# Side-chain choices in a minibinder against GTP cyclohydrolase-2

The starting design was an 85-residue minibinder with four helices, modelled against GTP cyclohydrolase-2 from Helicobacter pylori.

Target sequence: MKRLEVSNQAKLPTQFGEFYIQCFREKGSNGSKDHLVVFTPNFSQNPLVRLHSECLTGDALGSQKCDCGGALQMALERISKEGGLVIYLRQEGRGIGLFNKVNAYALQDKGYDTIQANEMIGFKDDERDYSVAGEILEYYRIKKMRLLTNNPKKIAALEKYAEVTRESLIVCANEHNQGYLEVKKLKMGHLL

Starting binder: YSREMIKSWLMNNAEFHMYLHDKALKNGKREELKRIFVKEAKEDFKKLFPGLEISDEKLERVFDRIEKLYRKFDRAKIEEYFENQ

Here is the predicted structure of the unmutated complex.
Amino acid sequence: MKRLEVSNQAKLPTQFGEFYIQCFREKGSNGSKDHLVVFTPNFSQNPLVRLHSECLTGDALGSQKCDCGGALQMALERISKEGGLVIYLRQEGRGIGLFNKVNAYALQDKGYDTIQANEMIGFKDDERDYSVAGEILEYYRIKKMRLLTNNPKKIAALEKYAEVTRESLIVCANEHNQGYLEVKKLKMGHLL
Amino acid sequence: YSREMIKSWLMNNAEFHMYLHDKALKNGKREELKRIFVKEAKEDFKKLFPGLEISDEKLERVFDRIEKLYRKFDRAKIEEYFENQ
Repeated sequence: MKRLEVSNQAKLPTQFGEFYIQCFREKGSNGSKDHLVVFTPNFSQNPLVRLHSECLTGDALGSQKCDCGGALQMALERISKEGGLVIYLRQEGRGIGLFNKVNAYALQDKGYDTIQANEMIGFKDDERDYSVAGEILEYYRIKKMRLLTNNPKKIAALEKYAEVTRESLIVCANEHNQGYLEVKKLKMGHLL
Repeated sequence: YSREMIKSWLMNNAEFHMYLHDKALKNGKREELKRIFVKEAKEDFKKLFPGLEISDEKLERVFDRIEKLYRKFDRAKIEEYFENQ
């Protein structure tokens, strides 16, 4: 079990609603990572939970190259209404960091797809360690949750720590990230 | 929610179901998985889109169409698509 240093709680009013925040400091040999939990007061024993890995370009700058910012906004909107928490982990670029992520984007600008670009900079599979999320869940005494995700790997990762029921995300295409979704929409054209 | 958002959700939810149950789908459990999808998707549809209804028959058609695409798509691209969702 990793030891996390836990901050005091503070109020955070947002355009999505009124939250509290609390920081969980993970110490390592090369410094620390400060993860953030954004939560509503008095959430239930089966709260809505979003496990969100930091994506600076999406979260702060509104990037349309990924679903990250939109997913975060939808999570905050739903959690404000239904009660629960966002677990915001400082795992930029699947853990490879922002510098490498920008270099991968530059390769994509030259015509490489996302898989090719990541391989060219030495990034393989998602190596993110979700044990910090497990310690955070234990801190809040969460034994059962509704996990807001479309990724089975996130479900499997958190099932190690609690009972998980999946809550789906609604994903919207745009001109910059729409290739795969648009292929599906074209093949489904008249059905719906 | 718009018609396009509902369509996107239906497609993605069906694909999620198949990705989650990939081995069973490819090992002869197609009809069982289709039945489970229809039941669960109908319940989720009611939660997400109150006041709207969707028939079992339409959900079955969604399953069938997305399965054809799922079997043609490279698994790595499916994984990438769902990565941060």

Binder helix 1 stretched from the target's C-terminal region to a patch around target Pro152 and Arg166. Helix 3 lay against target Met188, while helix 4 and the tail reached target Arg94, Arg128 and Asn150. Below, residues belong to the binder unless marked as the target's.

All structures and outcomes here were computed predictions, and real binding may differ. Each variant was built on the best design so far, the incumbent, and compared with it.

## Helices 1 to 3

Carrying D44Q, the modelled complex appeared less stable than the starting one. Asp44 in helix 2 had no steady partner, whereas Gln44 rested against target Glu167. Elsewhere, Arg61 and Val62 lost touch with target Leu191 and Met188, which may have outweighed the gains.

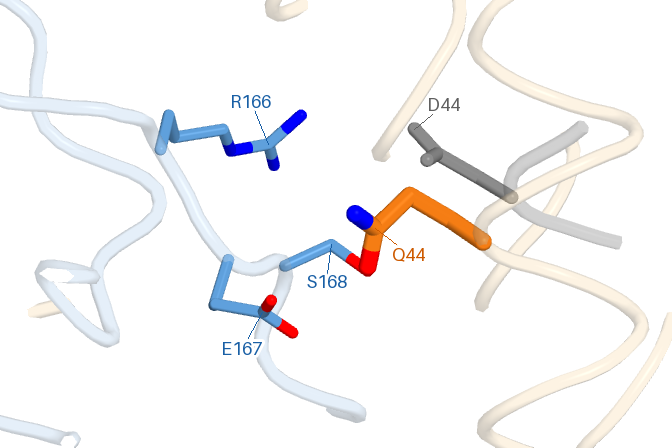
D44Q is shown near target Arg166, Glu167 and Ser168, with the old side chain gray, the new one orange and target residues blue. The close-ups each come from a single predicted structure, whose polar contacts are dashed; the description keeps to bonds found in a majority of the models.

The next change was E15L+L20A, and predicted binding stayed about the same, so the incumbent remained. In helix 1, Leu15 gave up glutamate's hydrogen bond to target Tyr180 and salt bridge to target Lys184, while Ala20 still touched target Pro152. Those polar links may have contributed little, or been offset by new contacts elsewhere.

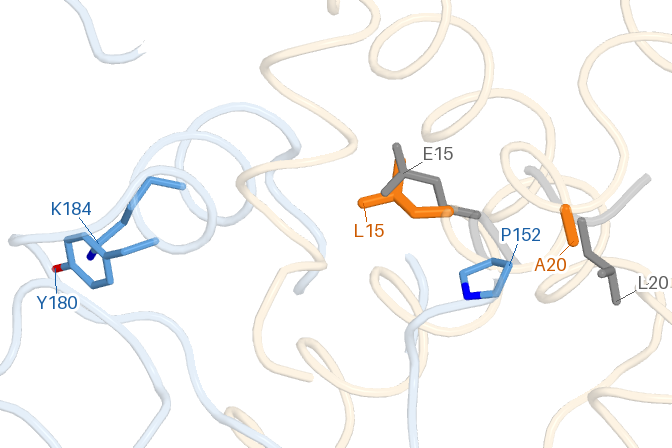
E15L+L20A is shown with target Pro152, Tyr180 and Lys184.

The verdict on R65E was improved predicted binding, making it the incumbent. Arg65 in helix 3 had leaned on target Met188 and Leu191; Glu65 only grazed target Lys187 and Leu191, but Ile66 and Leu69 gained packing. A negative charge plausibly suited this lysine-rich target helix better than a positive one.

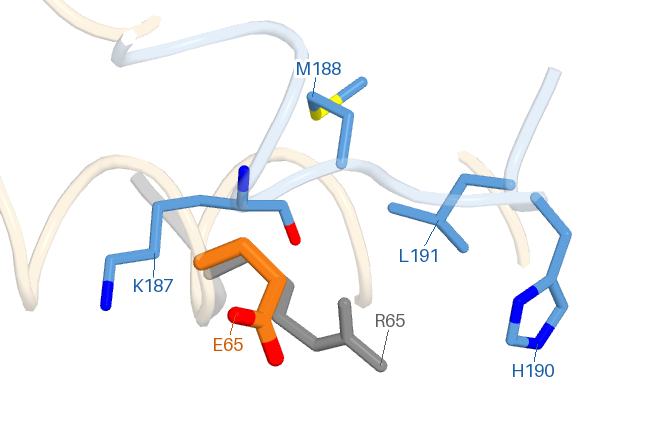
R65E is shown with target Lys187, Met188, His190 and Leu191.

## Helix 4 and the middle of helix 1

With the incumbent as the baseline, E80D+Y81W+E83D lowered predicted affinity. Both aspartates in helix 4 gained salt bridges to target Arg94, and Trp81 kept target Tyr180 while trading target Asn177 for Val171 and Leu181. These local contacts did not explain the decline, although the packing recently gained by Ile66 and Leu69 disappeared.

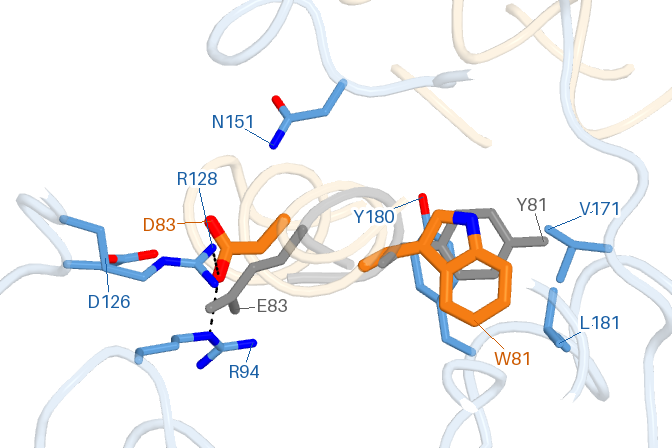
E83D and Y81W are shown with target Arg94, Arg128, Val171, Tyr180 and Leu181.

Once N12Q+F16D+L48W was in the sequence, computed affinity was far lower. Phe16 had nestled among target Asn150, Pro152, Ile155 and Arg166; Asp16 kept the proline contact and formed a salt bridge with the arginine. Gln12 left target Lys184 for Arg166 and Ser168, Trp48 in helix 2 found no steady partner, and the binder shifted. Losing the ring was a plausible cause, though it was not isolated.

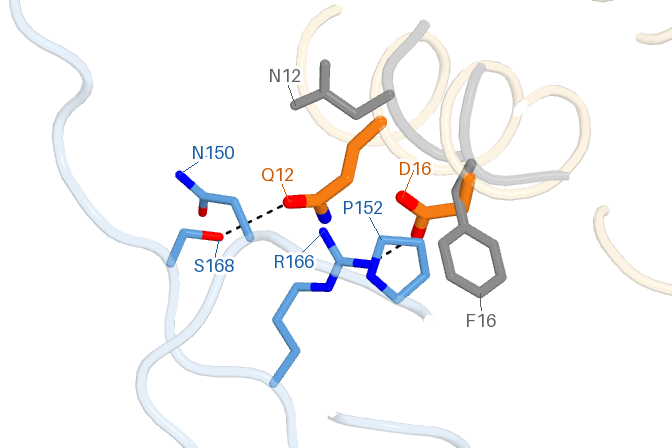
F16D and N12Q are shown with target Asn150, Pro152, Arg166 and Ser168, the old binder overlaid on the new pose.

## Around target Lys184 and Asn150

For L10Y+L69T+E79D, the model expected binding to fall sharply. Leu10 had touched target Leu192, Leu69 had covered target Val183, Lys184 and Lys187, and Glu79 had only brushed target Lys153. The variant could not be placed reliably, so disrupted leucine packing was only a possible explanation.

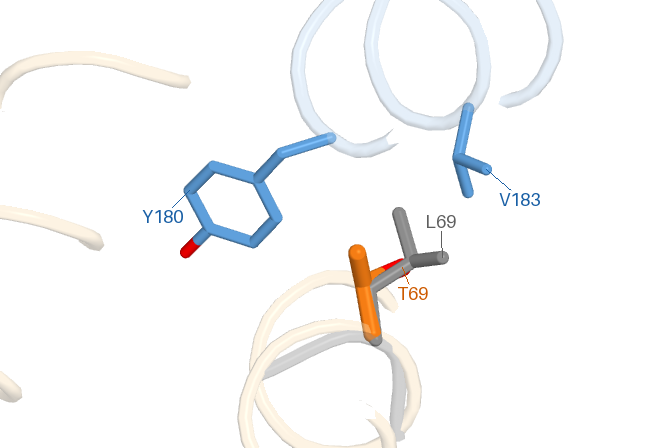
L69T is shown with target Tyr180 and Val183, the old binder overlaid on the new pose.

With R3I+F82H, the predicted complex appeared less stable than the incumbent's. Ile3 settled against target Leu192, which Arg3 had hardly reached. His82 replaced phenylalanine's packing against target Asn150 with a hydrogen bond to that residue's backbone. That may have been a poor trade, but either substitution could have been responsible.

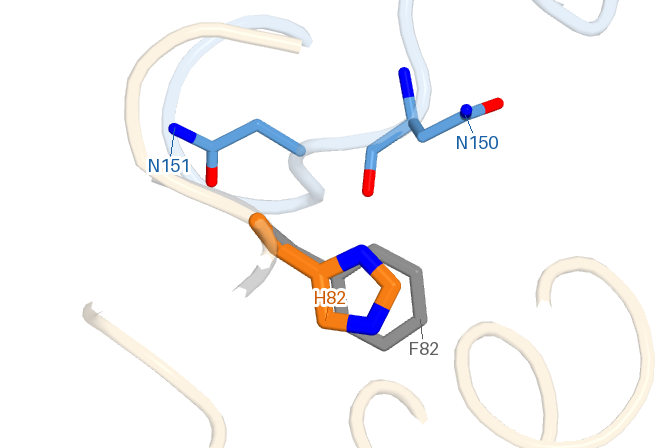
F82H is shown with target Asn150 and Asn151.

The binder next received F82T alone, and the outcome was a large decline in predicted binding. No dependable placement emerged, leaving no new contacts to inspect. This single substitution did implicate Phe82: a small, β-branched threonine probably could not replace its ring against target Asn150, and may also have weakened helix 4.

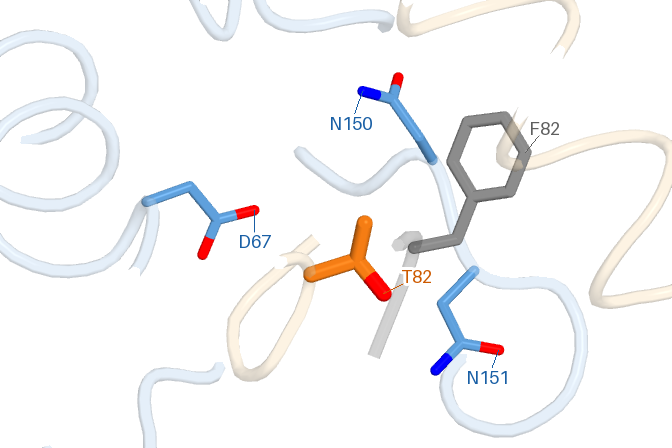
F82T is shown with target Asp67, Asn150 and Asn151.

## Around target Arg166, Thr114 and Tyr180

The verdict on N13E+L20A+E80I was better predicted binding, and all three were carried forward. Asn13 had hydrogen-bonded to target Arg166; Glu13 formed a salt bridge there and added a hydrogen bond to target Ser168. Ala20 and Ile80 preserved contacts with target Pro152 and Thr114, respectively. The new charge pair was an appealing explanation, but was never tested alone.

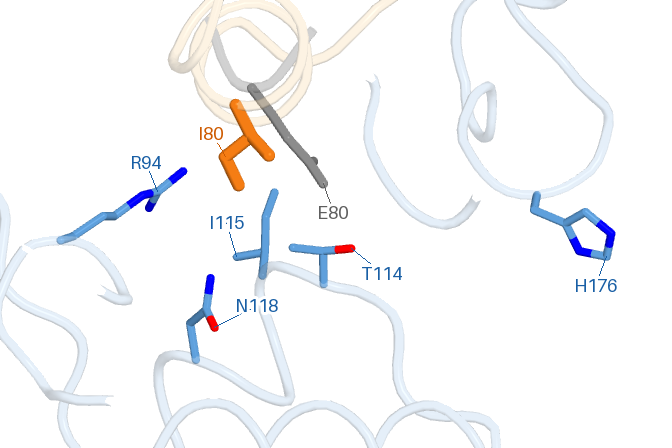
E80I is shown with target Arg94, Thr114, Ile115 and Asn118.

Relative to this incumbent, Y81G+F82N greatly lowered modelled affinity. Tyr81 and Phe82 had rested on target Tyr180 and Asn150. In the shifted complex, Gly81 made only glancing contacts, and Asn82 met target Cys66 and Arg94. Removing both rings probably cost packing, and glycine may have loosened the helix.

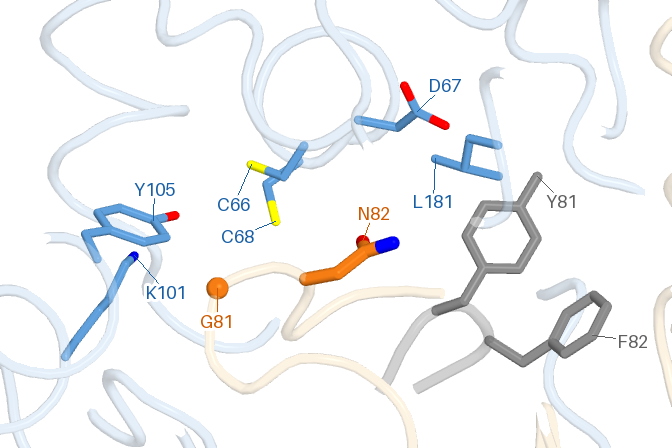
Y81G+F82N is shown with target Cys66, Cys68, Lys101 and Tyr105, the old binder overlaid on the new pose.

## The target loop at Ser168 and Ile170

Once W9Q+E13D was introduced, expected affinity was lower. Gln9 still touched target Ile170 but lacked tryptophan's hydrogen bond to target Ser168, while Asp13 retained both of glutamate's interactions. The binder shifted, and Tyr1 and Leu48 lost target Ile170, suggesting that the smaller side chains supported this loop less well.

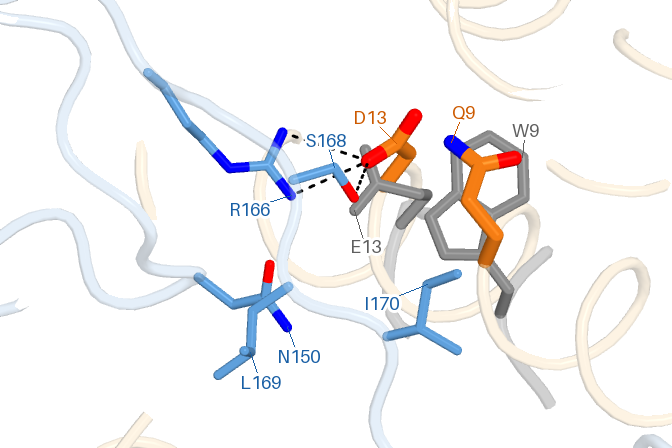
W9Q+E13D is shown with target Arg166, Ser168 and Ile170.

For W9L+E65M+D74A, the model expected a steep fall in binding. Leu9 likewise kept target Ile170 and lost the hydrogen bond. Met65 touched target Lys187 and Leu191 instead of Met188, and loop residue Ala74 lost a marginal contact with target Ile115. Losing the indole and the negative charge at position 65 could both have mattered.

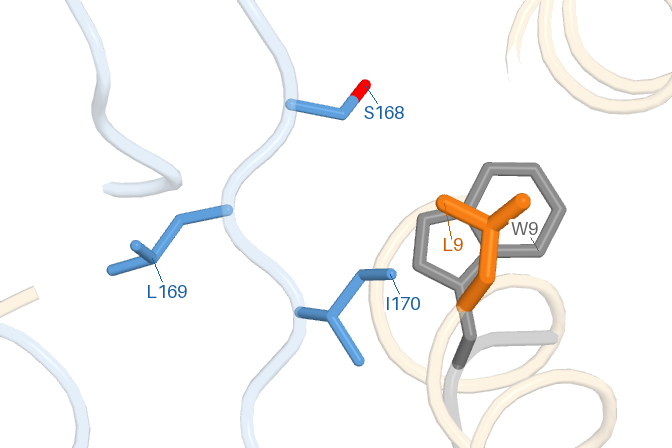
W9L is shown with target Ser168, Leu169 and Ile170.

## Helix 4, its preceding loop and the target Pro152 patch

Carrying F73M+I80E, the modelled complex appeared slightly more stable, and this variant became the incumbent. Met73 kept phenylalanine's contact with target Tyr180. The restored Glu80 still lay against target Thr114 and added a hydrogen bond that isoleucine's side chain could not make, perhaps contributing to the small gain.

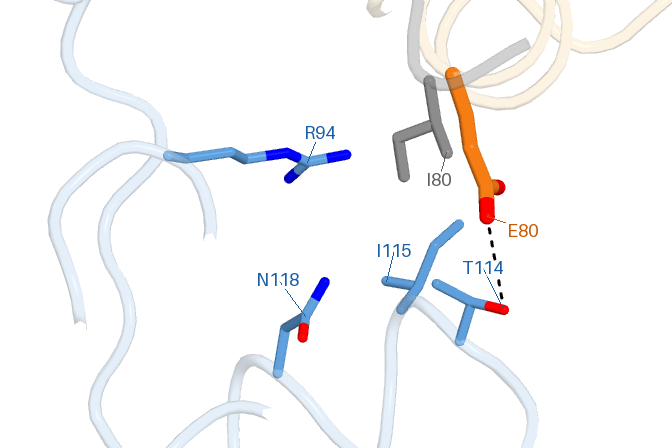
I80E is shown with target Arg94, Thr114, Ile115 and Asn118.

The binder was then changed by F16W+L69Q+E83T, and predicted binding declined. Trp16 gained a hydrogen bond to the backbone of target Asn150 but lost target Ile155, and Gln69 lost target Lys187. Thr83 hydrogen-bonded to target Asp126 but surrendered salt bridges to target Arg94 and Arg128. Any of these losses might have contributed.

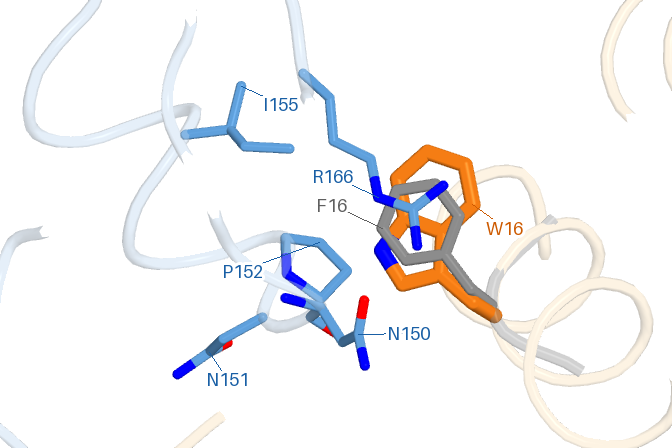
F16W is shown with target Asn150, Pro152, Ile155 and Arg166.

## The whole interface

The best design overall was the F73M+I80E variant, which differed from the start by N13E+L20A+R65E+F73M. Its predicted binding was far better than the starting design's, with moderate confidence in the interface.

Final binder: YSREMIKSWLMNEAEFHMYAHDKALKNGKREELKRIFVKEAKEDFKKLFPGLEISDEKLERVFDEIEKLYRKMDRAKIEEYFENQ

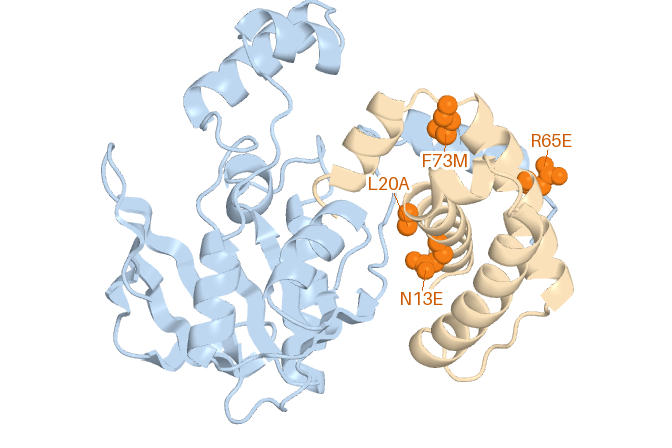
The final complex is shown with the target pale blue, the binder pale orange and side chains that differ from the start as orange spheres.

The predictions favored aromatic side chains at the main packing sites. The clearest case was Phe82 against target Asn150. Combined substitutions also supported Trp9 at target Ser168 and Ile170, Phe16 at target Pro152 and Ile155, and Tyr81 at target Tyr180, along with aliphatic Leu69 against target Lys184 and Lys187.

Near the target's basic residues, the predictions favored glutamate: at position 65 on direct evidence, and less certainly at 13, facing target Arg166, and 83, facing target Arg94 and Arg128. Alanine at 20 and methionine at 73 were accommodated. The predictions disfavored variants that shrank the rings at 9, 16, 81 or 82, enlarged those at 16 or 81, made position 69 polar, or shortened interface glutamates to aspartate, even when new polar contacts appeared.